The site on this target, a transposase IS200-like domain-containing protein, posed a problem in mixed chemistry. A helical face interleaved leucines with charged side chains, and beside it ran a strand bearing both aromatic rings and backbone groups available for hydrogen bonding. A binder had to cover the greasy patches while accommodating the polar groups among them.

The target sequence: MPRTPRLDITGAAQHVVQRGNDRQACFFRELDYLRYLQELREAALKLDCRVHAYVLMTNHVHLLVTPGTAGAIGRLMQTVGRRYVRALNDTLGRKQGSE

The starting binder, a nanobody (VHH): QVQLVESGGGLVQAGGSLRLSCVVSGSDVRIVVAGWYRQAPGKQRELVAAIFSGGKTIYVDSVKGRFTISKDNAKKTVYLQMNSLKPEDTADYFCNLDYFENGLTEVWGQGTQVTVSS

Predicted structure:
Amino acid sequence: MPRTPRLDITGAAQHVVQRGNDRQACFFRELDYLRYLQELREAALKLDCRVHAYVLMTNHVHLLVTPGTAGAIGRLMQTVGRRYVRALNDTLGRKQGSE
Amino acid sequence: QVQLVESGGGLVQAGGSLRLSCVVSGSDVRIVVAGWYRQAPGKQRELVAAIFSGGKTIYVDSVKGRFTISKDNAKKTVYLQMNSLKPEDTADYFCNLDYFENGLTEVWGQGTQVTVSS
């Protein structure tokens, strides 16, 4: 008998919410929203997740996502989080120094 | 299904202006954001400007005040007006579109070369 994961029903669209830690903002500048969308698109492609809708708020994110495999939503959110932080660090690092 | 065709690049003297156009053709899709990116030889591709479907715009600091992104929904065209051009603006310029078609999807144009001589 197949087990039904909480947020990982393969083939079914699911509402995903990700919040900033301790009421801190997830997004600080307008560019941050674009960076997040780019990382979301790339990770969704690699992890076989289809993103149908999103709402990006200052301190949290709502997504509507259909996972292609079990556990894909969890991996998606972990991957996007890591890549988004890396993209922010790259923007603050060398590019700021090269003005 | 969705295709992007850039035009308007060329050779221009420093201080001059160019207007890039990006025509969106193919299936009608729900556009999320359109953007212009550039890549100079030996460098990574970088964002120049973006415009969200609702009209919000983003510019990188190096082009703020000089470049303007806009769109004409009736013509399905995204523009980049580039004023006060500098030699460091020399690059291949690429149009990019994020849109919904069976999930969040991306498409790139083939690019148009902008060369700014001193």

Residues are numbered sequentially along each chain, without an antibody numbering scheme. Every structure and binding outcome here came from prediction, and none was measured.

In the starting model, the binder's CDR2 met the target helix around Glu30, Leu31, Leu34 and Leu37, while framework Tyr37 hydrogen-bonded to the target's Gln38. CDR3 lay along the target strand from Arg50 to Tyr54, and its Asp98 and Glu106 formed salt bridges with the target's helical Arg41. Each design was made from the best one so far, the incumbent, and compared with it.

## Design 1: Asn102Gly

The Asn102Gly variant was predicted to bind the target better than the starting nanobody. In CDR3, Asn102 had hydrogen-bonded to the target's Arg50, and glycine reached the same residue through its backbone. Glycine permits backbone angles that other residues find costly, so the loop may have settled more easily against the strand. The replacement was carried forward.

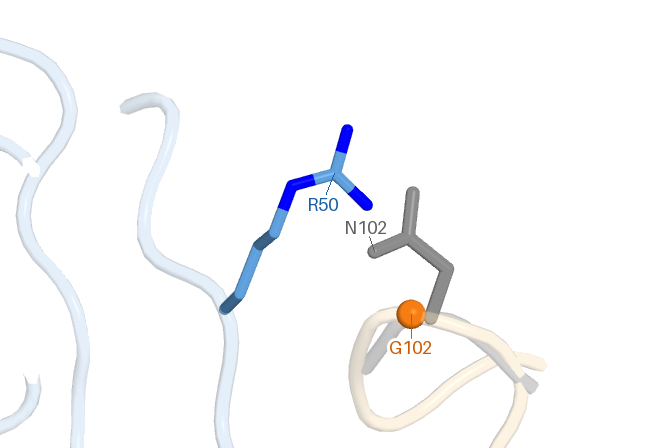
Asn102Gly beside the target's Arg50, with the old side chain in gray, the new residue in orange and target residues in blue. These views use one predicted model apiece and draw its polar contacts as dashes; the text follows the consensus of the predictions, so the two can differ.

## Design 2: Thr105Tyr

Thr105Tyr brought no change from the incumbent in predicted binding. The CDR3 threonine had only grazed the target's Arg41, whereas tyrosine rested against Leu45 on the same helix. Meanwhile the binder's Gly102 lost its backbone hydrogen bond to Arg50. The new hydrophobic contact and the lost bond may have offset each other, and Thr105 stayed.

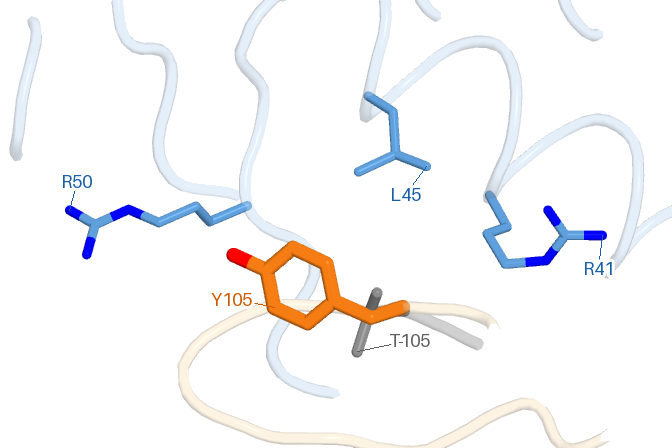
Thr105Tyr with the target's Arg41, Leu45 and Arg50.

## Design 3: Gly103Asn

Predicted affinity after Gly103Asn stood below that of the incumbent. Gly103, in CDR3, had made only glancing contact with the target's Arg50 and Val51. The variant could not be placed reliably, leaving no new contacts to inspect. A side chain here may have crowded the strand or restricted a turn that depended on glycine. The replacement was dropped.

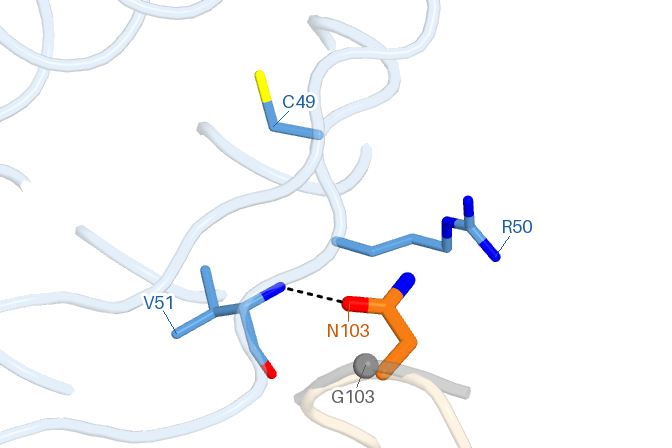
Gly103Asn near the target's Cys49, Arg50 and Val51.

## Design 4: Lys56His

The Lys56His variant was expected to bind far worse, and was discarded. Lys56, in CDR2, had just brushed the target's Glu30, and the histidine variant had no dependable binding geometry. So light a contact did not explain so large a loss. One possibility was that a long, positive side chain complemented the glutamate even at a distance, as a shorter and mostly neutral histidine could not.

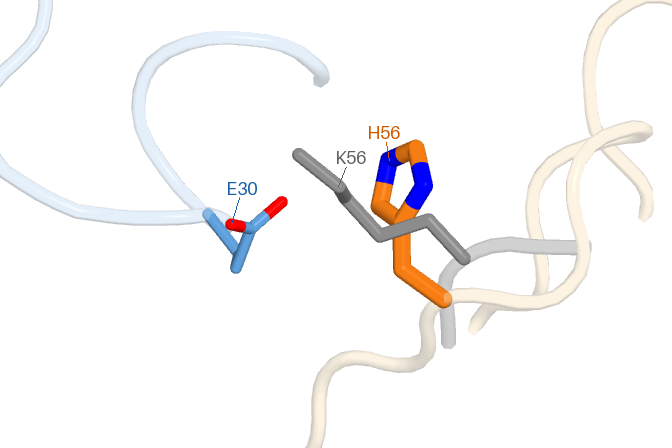
Lys56His beside the target's Glu30.

## Design 5: Gly103Glu

Gly103Glu marked a large regression from the incumbent in computed binding. Glycine's light touch on the target's Arg50 and Val51 again gave way to a complex too uncertain to interpret. A carboxylate near Arg50 might have looked attractive, but it offered no rescue. With both an amide and an acid faring poorly, limited room or backbone freedom seemed the likelier constraint. Gly103 remained.

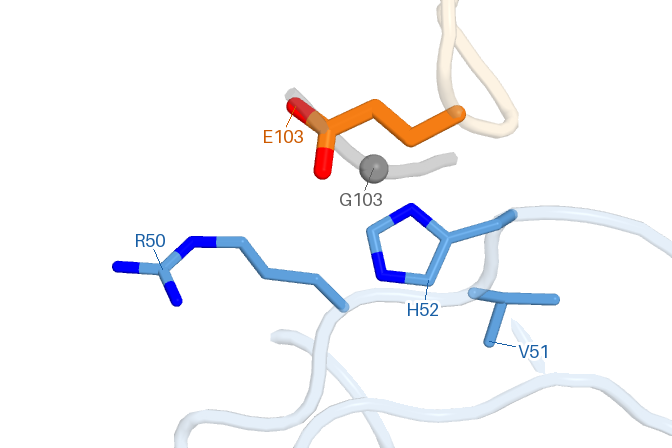
Gly103Glu with the target's Arg50, Val51 and His52.

## Design 6: Arg30Lys and Glu106Arg

Modelled affinity after Arg30Lys and Glu106Arg fell far below the incumbent's, and neither was kept. The binder's Arg30, in CDR1, had hydrogen-bonded to the backbone of the target's His52, while Glu106 had lain against Arg41 and formed a salt bridge with it. No trustworthy arrangement emerged for the variant. Putting arginine opposite arginine could have turned attraction into repulsion, although the two replacements were not separated.

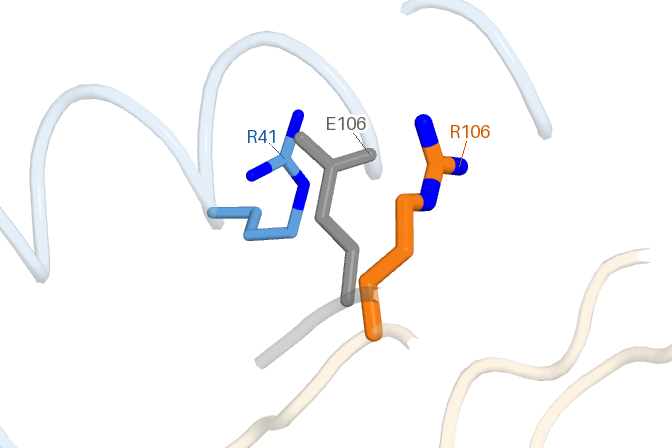
Glu106Arg facing the target's Arg41.

## Design 7: Asp98Asn and Gly103Arg

The variant carrying Asp98Asn and Gly103Arg was predicted to bind worse, and its position on the target was uncertain. Asparagine removed the charge behind Asp98's salt bridge to the target's Arg41. Arginine put a bulky cation where the binder's glycine had skimmed Arg50 and Val51. The result fitted the earlier losses at position 103, but either change could have contributed. Both were set aside.

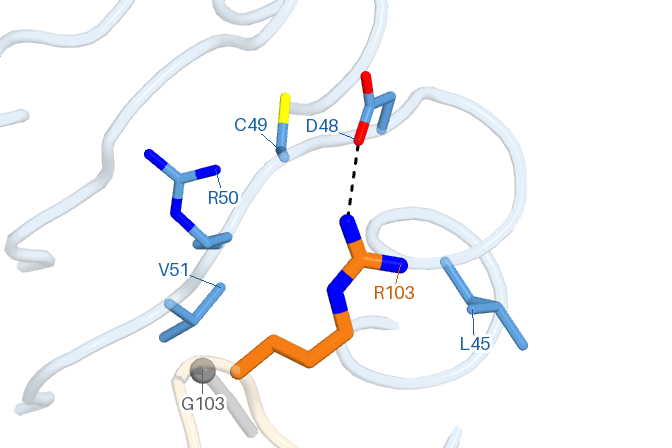
Gly103Arg near the target's Leu45, Asp48, Cys49, Arg50 and Val51.

## Design 8: Phe52Val and Phe100Leu

Together, Phe52Val and Phe100Leu were a large step back from the incumbent in predicted binding. Phe52, in CDR2, had covered the target's Tyr33, Leu34 and Leu37, and Phe100, in CDR3, had lain along the strand from Val51 to Tyr54. The variant yielded no credible complex. Smaller aliphatic side chains preserved hydrophobicity but probably could not fill the space of the flat rings. Which loss mattered more was unresolved, and the incumbent stood.

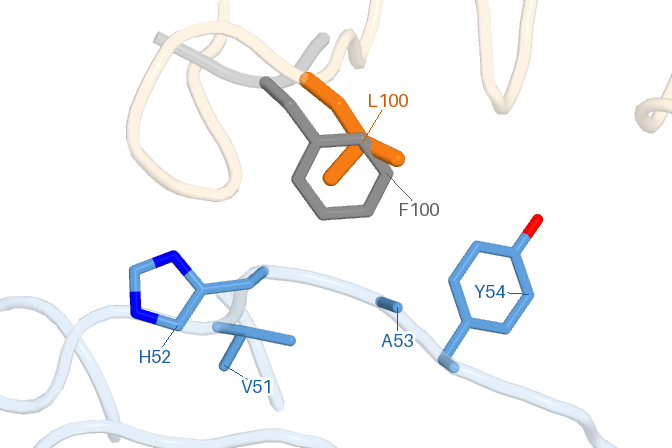
Phe100Leu against the target's Val51, His52, Ala53 and Tyr54.

## Design 9: Ile58Pro and Thr105Lys

Expected affinity after Ile58Pro and Thr105Lys lay far below that of the incumbent. Ile58, in CDR2, had nestled against the target's Glu30, Leu31 and Leu34, while Thr105 had been at the fringe of Arg41. The variant's placement was unreliable. Proline could have disturbed the binder's backbone as well as its helix contacts, and lysine brought positive charge near an arginine. The pair was rejected without either being isolated.

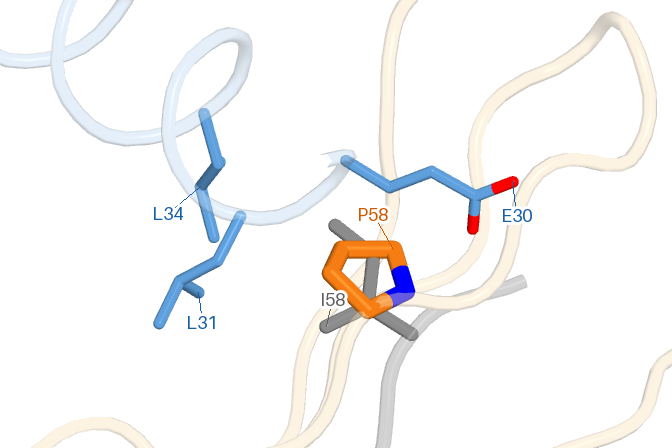
Ile58Pro with the target's Glu30, Leu31 and Leu34.

## Design 10: Thr105Glu

The Thr105Glu variant was computed to bind far worse and was not retained. Threonine's marginal contact with the target's Arg41 gave little warning, and no convincing pose was available to explain the result. Since tyrosine had been tolerated here, size alone was an unlikely cause. Charge may have been unwelcome near the target's Leu45, or beside the binder's already acidic Glu106.

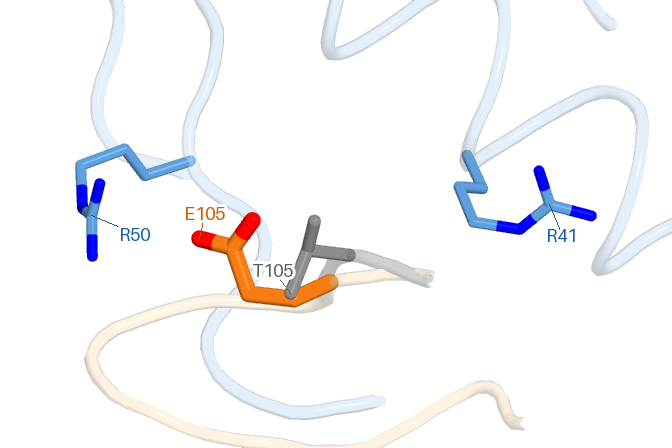
Thr105Glu with the target's Arg41 and Arg50.

## Design 11: Asp98Thr

Asp98Thr left predicted binding about where the incumbent had it. Aspartate had pressed against the target's Arg41 and formed a salt bridge, whereas threonine made no consistent target contact. The binder's Gly102 also lost its hydrogen bond to Arg50. Neither interaction therefore appeared essential, perhaps because Glu106 was still there to pair with Arg41. With no gain, Asp98 was kept.

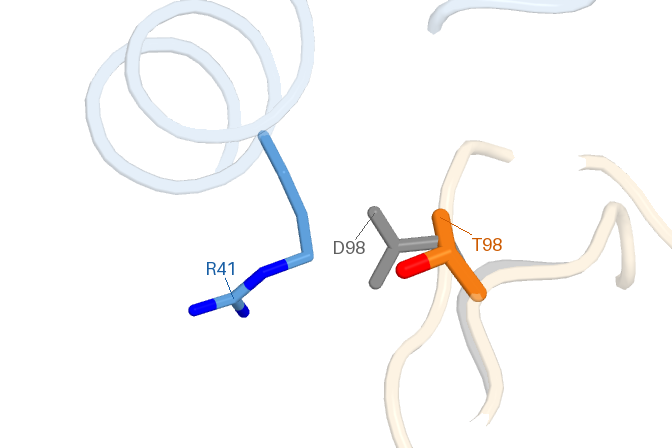
Asp98Thr beside the target's Arg41.

## Design 12: Val32Gly and Glu106Gln

Predicted affinity after Val32Gly and Glu106Gln stood far above that of the incumbent. Val32, in CDR1, had leaned on the target's Tyr54, which glycine scarcely reached. Gln106 stayed against Arg41 but gave up the salt bridge.

The binder also shifted on the target. Its Val33 gained a backbone hydrogen bond to Tyr54, its Ala50 met Leu34, and its Lys56 met Tyr33. In exchange, its Val33 left Leu34, its Ile58 left Leu31, and its Tyr37 lost the bond to Gln38. Removing the valine side chain may have let CDR1 approach the strand differently, but neither replacement could be credited alone. Both entered the incumbent.

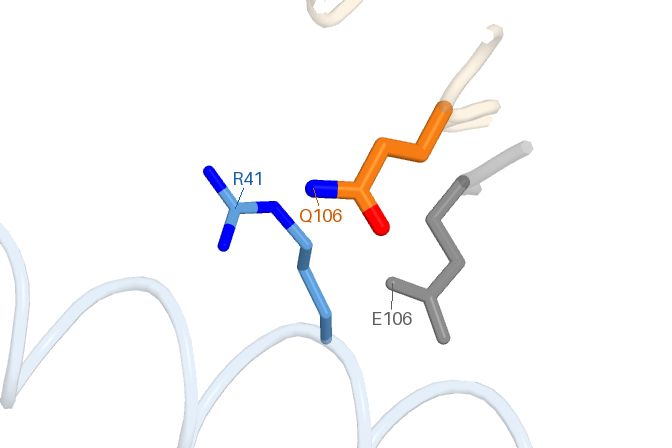
Glu106Gln beside the target's Arg41.

## Design 13: Arg30Gln

The Arg30Gln variant was predicted to bind about equally well. The binder's arginine had hydrogen-bonded to the backbone of the target's His52, while glutamine made only faint contact with that residue. The bond seemed to contribute little overall, possibly because water could satisfy the same backbone group. Arg30 was retained.

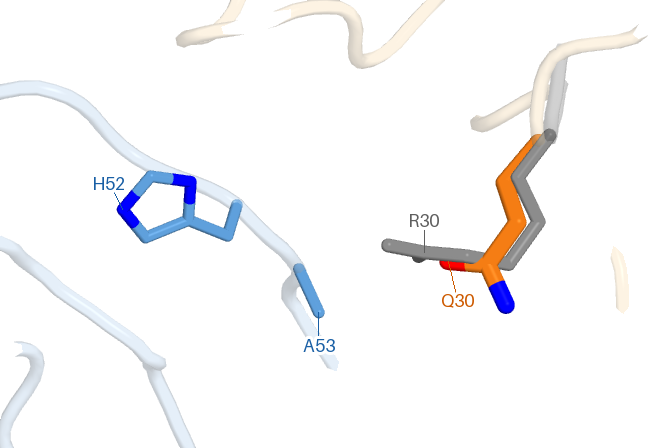
Arg30Gln near the target's His52 and Ala53.

## Design 14: Phe52Tyr and Leu104Val

Phe52Tyr with Leu104Val was a large regression in modelled binding. The binder's Tyr52 kept the ring contacts with the target's Tyr33, Leu34 and Leu37 and added a hydrogen bond to the Leu34 backbone. In CDR3, Val104 preserved both the backbone pairing and the packing with the target's Val51, but lost leucine's contacts with Arg41 and Tyr54.

The shorter side chain may have left a gap between helix and strand. Alternatively, burying the tyrosine hydroxyl may have cost more than its bond repaid. Neither replacement was carried forward.

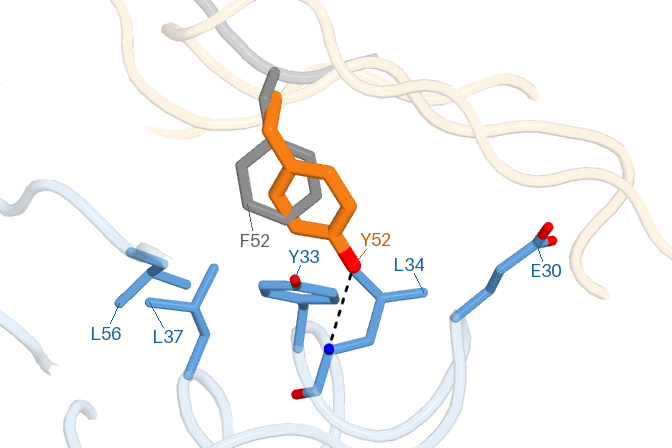
Phe52Tyr with the target's Glu30, Tyr33, Leu34 and Leu37.

## Design 15: Phe100Trp and Gln106Tyr

Computed affinity after Phe100Trp and Gln106Tyr rose above the incumbent's. Phe100 had rested along the target strand from Val51 to Tyr54. Tryptophan stayed against His52 and Tyr54 and added hydrogen bonding to the backbone of Val51 and His52, which its indole NH made possible. Tyr106 extended glutamine's contact with Arg41 along the helix to Glu42 and Leu45.

Elsewhere, the binder's Tyr37 regained its bond to Gln38, its Ile58 returned to Leu31, and its Asn96 hydrogen-bonded to Arg41. Its Val33 lost contact with Leu37 and the bond to Tyr54, and its Lys56 left Tyr33. The larger rings plausibly fitted their surfaces more fully, though their separate contributions were unknown. Both were carried forward.

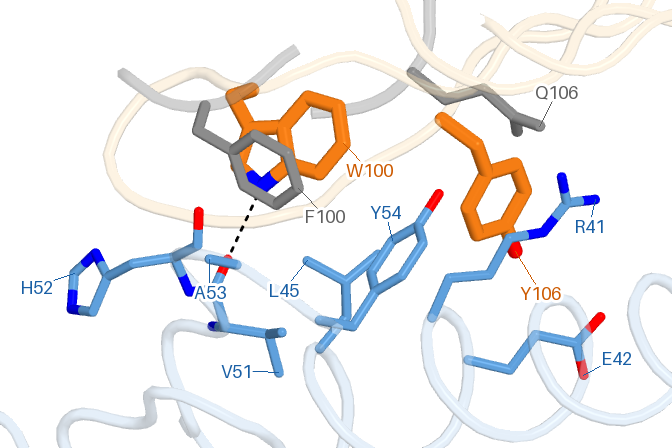
Phe100Trp and Gln106Tyr with the target's Arg41, Glu42, Leu45 and the strand from Val51 to Tyr54.

## Design 16: Tyr106Lys

The Tyr106Lys variant was expected to bind far worse, and was dropped. Tyrosine had spanned the target's Arg41, Glu42 and Leu45, whereas the lysine variant could not be positioned with any assurance. Lysine removed the broad ring and placed a cation near Arg41, and the neighboring Glu42 apparently did not compensate. This echoed the earlier pair containing Glu106Arg, here with the position isolated.

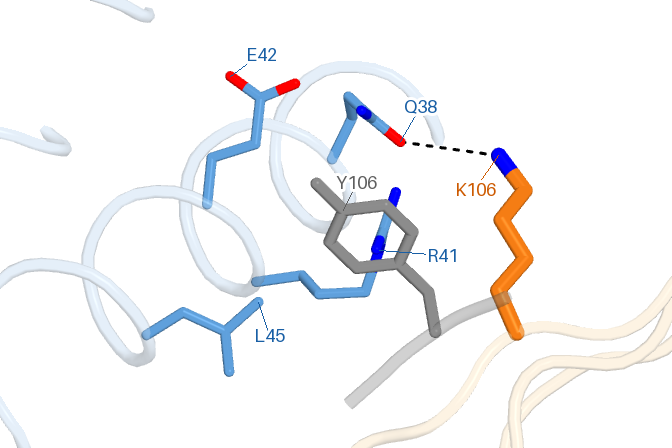
Tyr106Lys with the target's Gln38, Arg41, Glu42 and Leu45.

## The resulting binder

Design 15 was the best overall, with a confidently modelled interface and predicted binding far better than the start. It carried Val32Gly, Phe100Trp, Asn102Gly and Glu106Tyr.

Its sequence: QVQLVESGGGLVQAGGSLRLSCVVSGSDVRIGVAGWYRQAPGKQRELVAAIFSGGKTIYVDSVKGRFTISKDNAKKTVYLQMNSLKPEDTADYFCNLDYWEGGLTYVWGQGTQVTVSS

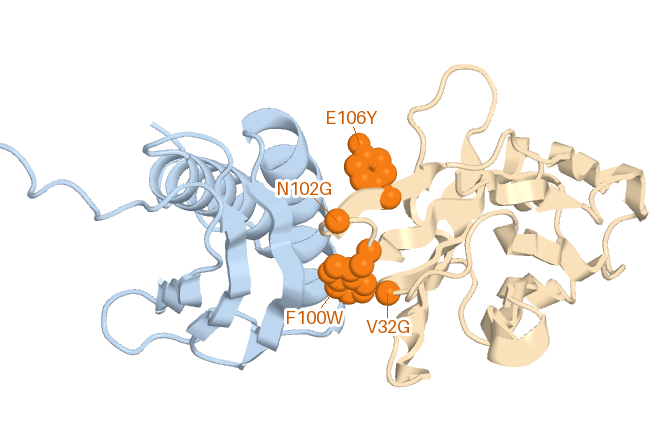
The whole final complex, with the target in pale blue, the binder in pale orange and side chains that differ from the start as orange spheres.

The predictions favored broad hydrophobic coverage of both helix and strand. The binder's Phe52, Ile58 and Leu47 gathered around the target's Leu34, with positive Lys56 paired to Glu30 and Tyr37 bonded to Gln38. Along the strand, the favored arrangement combined a large aromatic hydrogen-bond donor at binder position 100 with Leu104, which paired with the Val51 backbone and reached Leu40 and Arg41. Glycines at 102 and 103 suited this loop, and glycine at 32 succeeded as part of a pair.

Around the target's Arg41, the predictions favored a neutral, ultimately aromatic residue at binder position 106, with Asn96 and Asp98 supplying polar partners. The Asp98 salt bridge and the binder's Arg30 hydrogen bond each appeared dispensable when tested. The changes to avoid were side chains at 103, histidine at 56, glutamate at 105 and positive charge at 106. On the weaker evidence of paired replacements, the predictions also argued against proline at 58 and smaller side chains at 52, 100 or 104.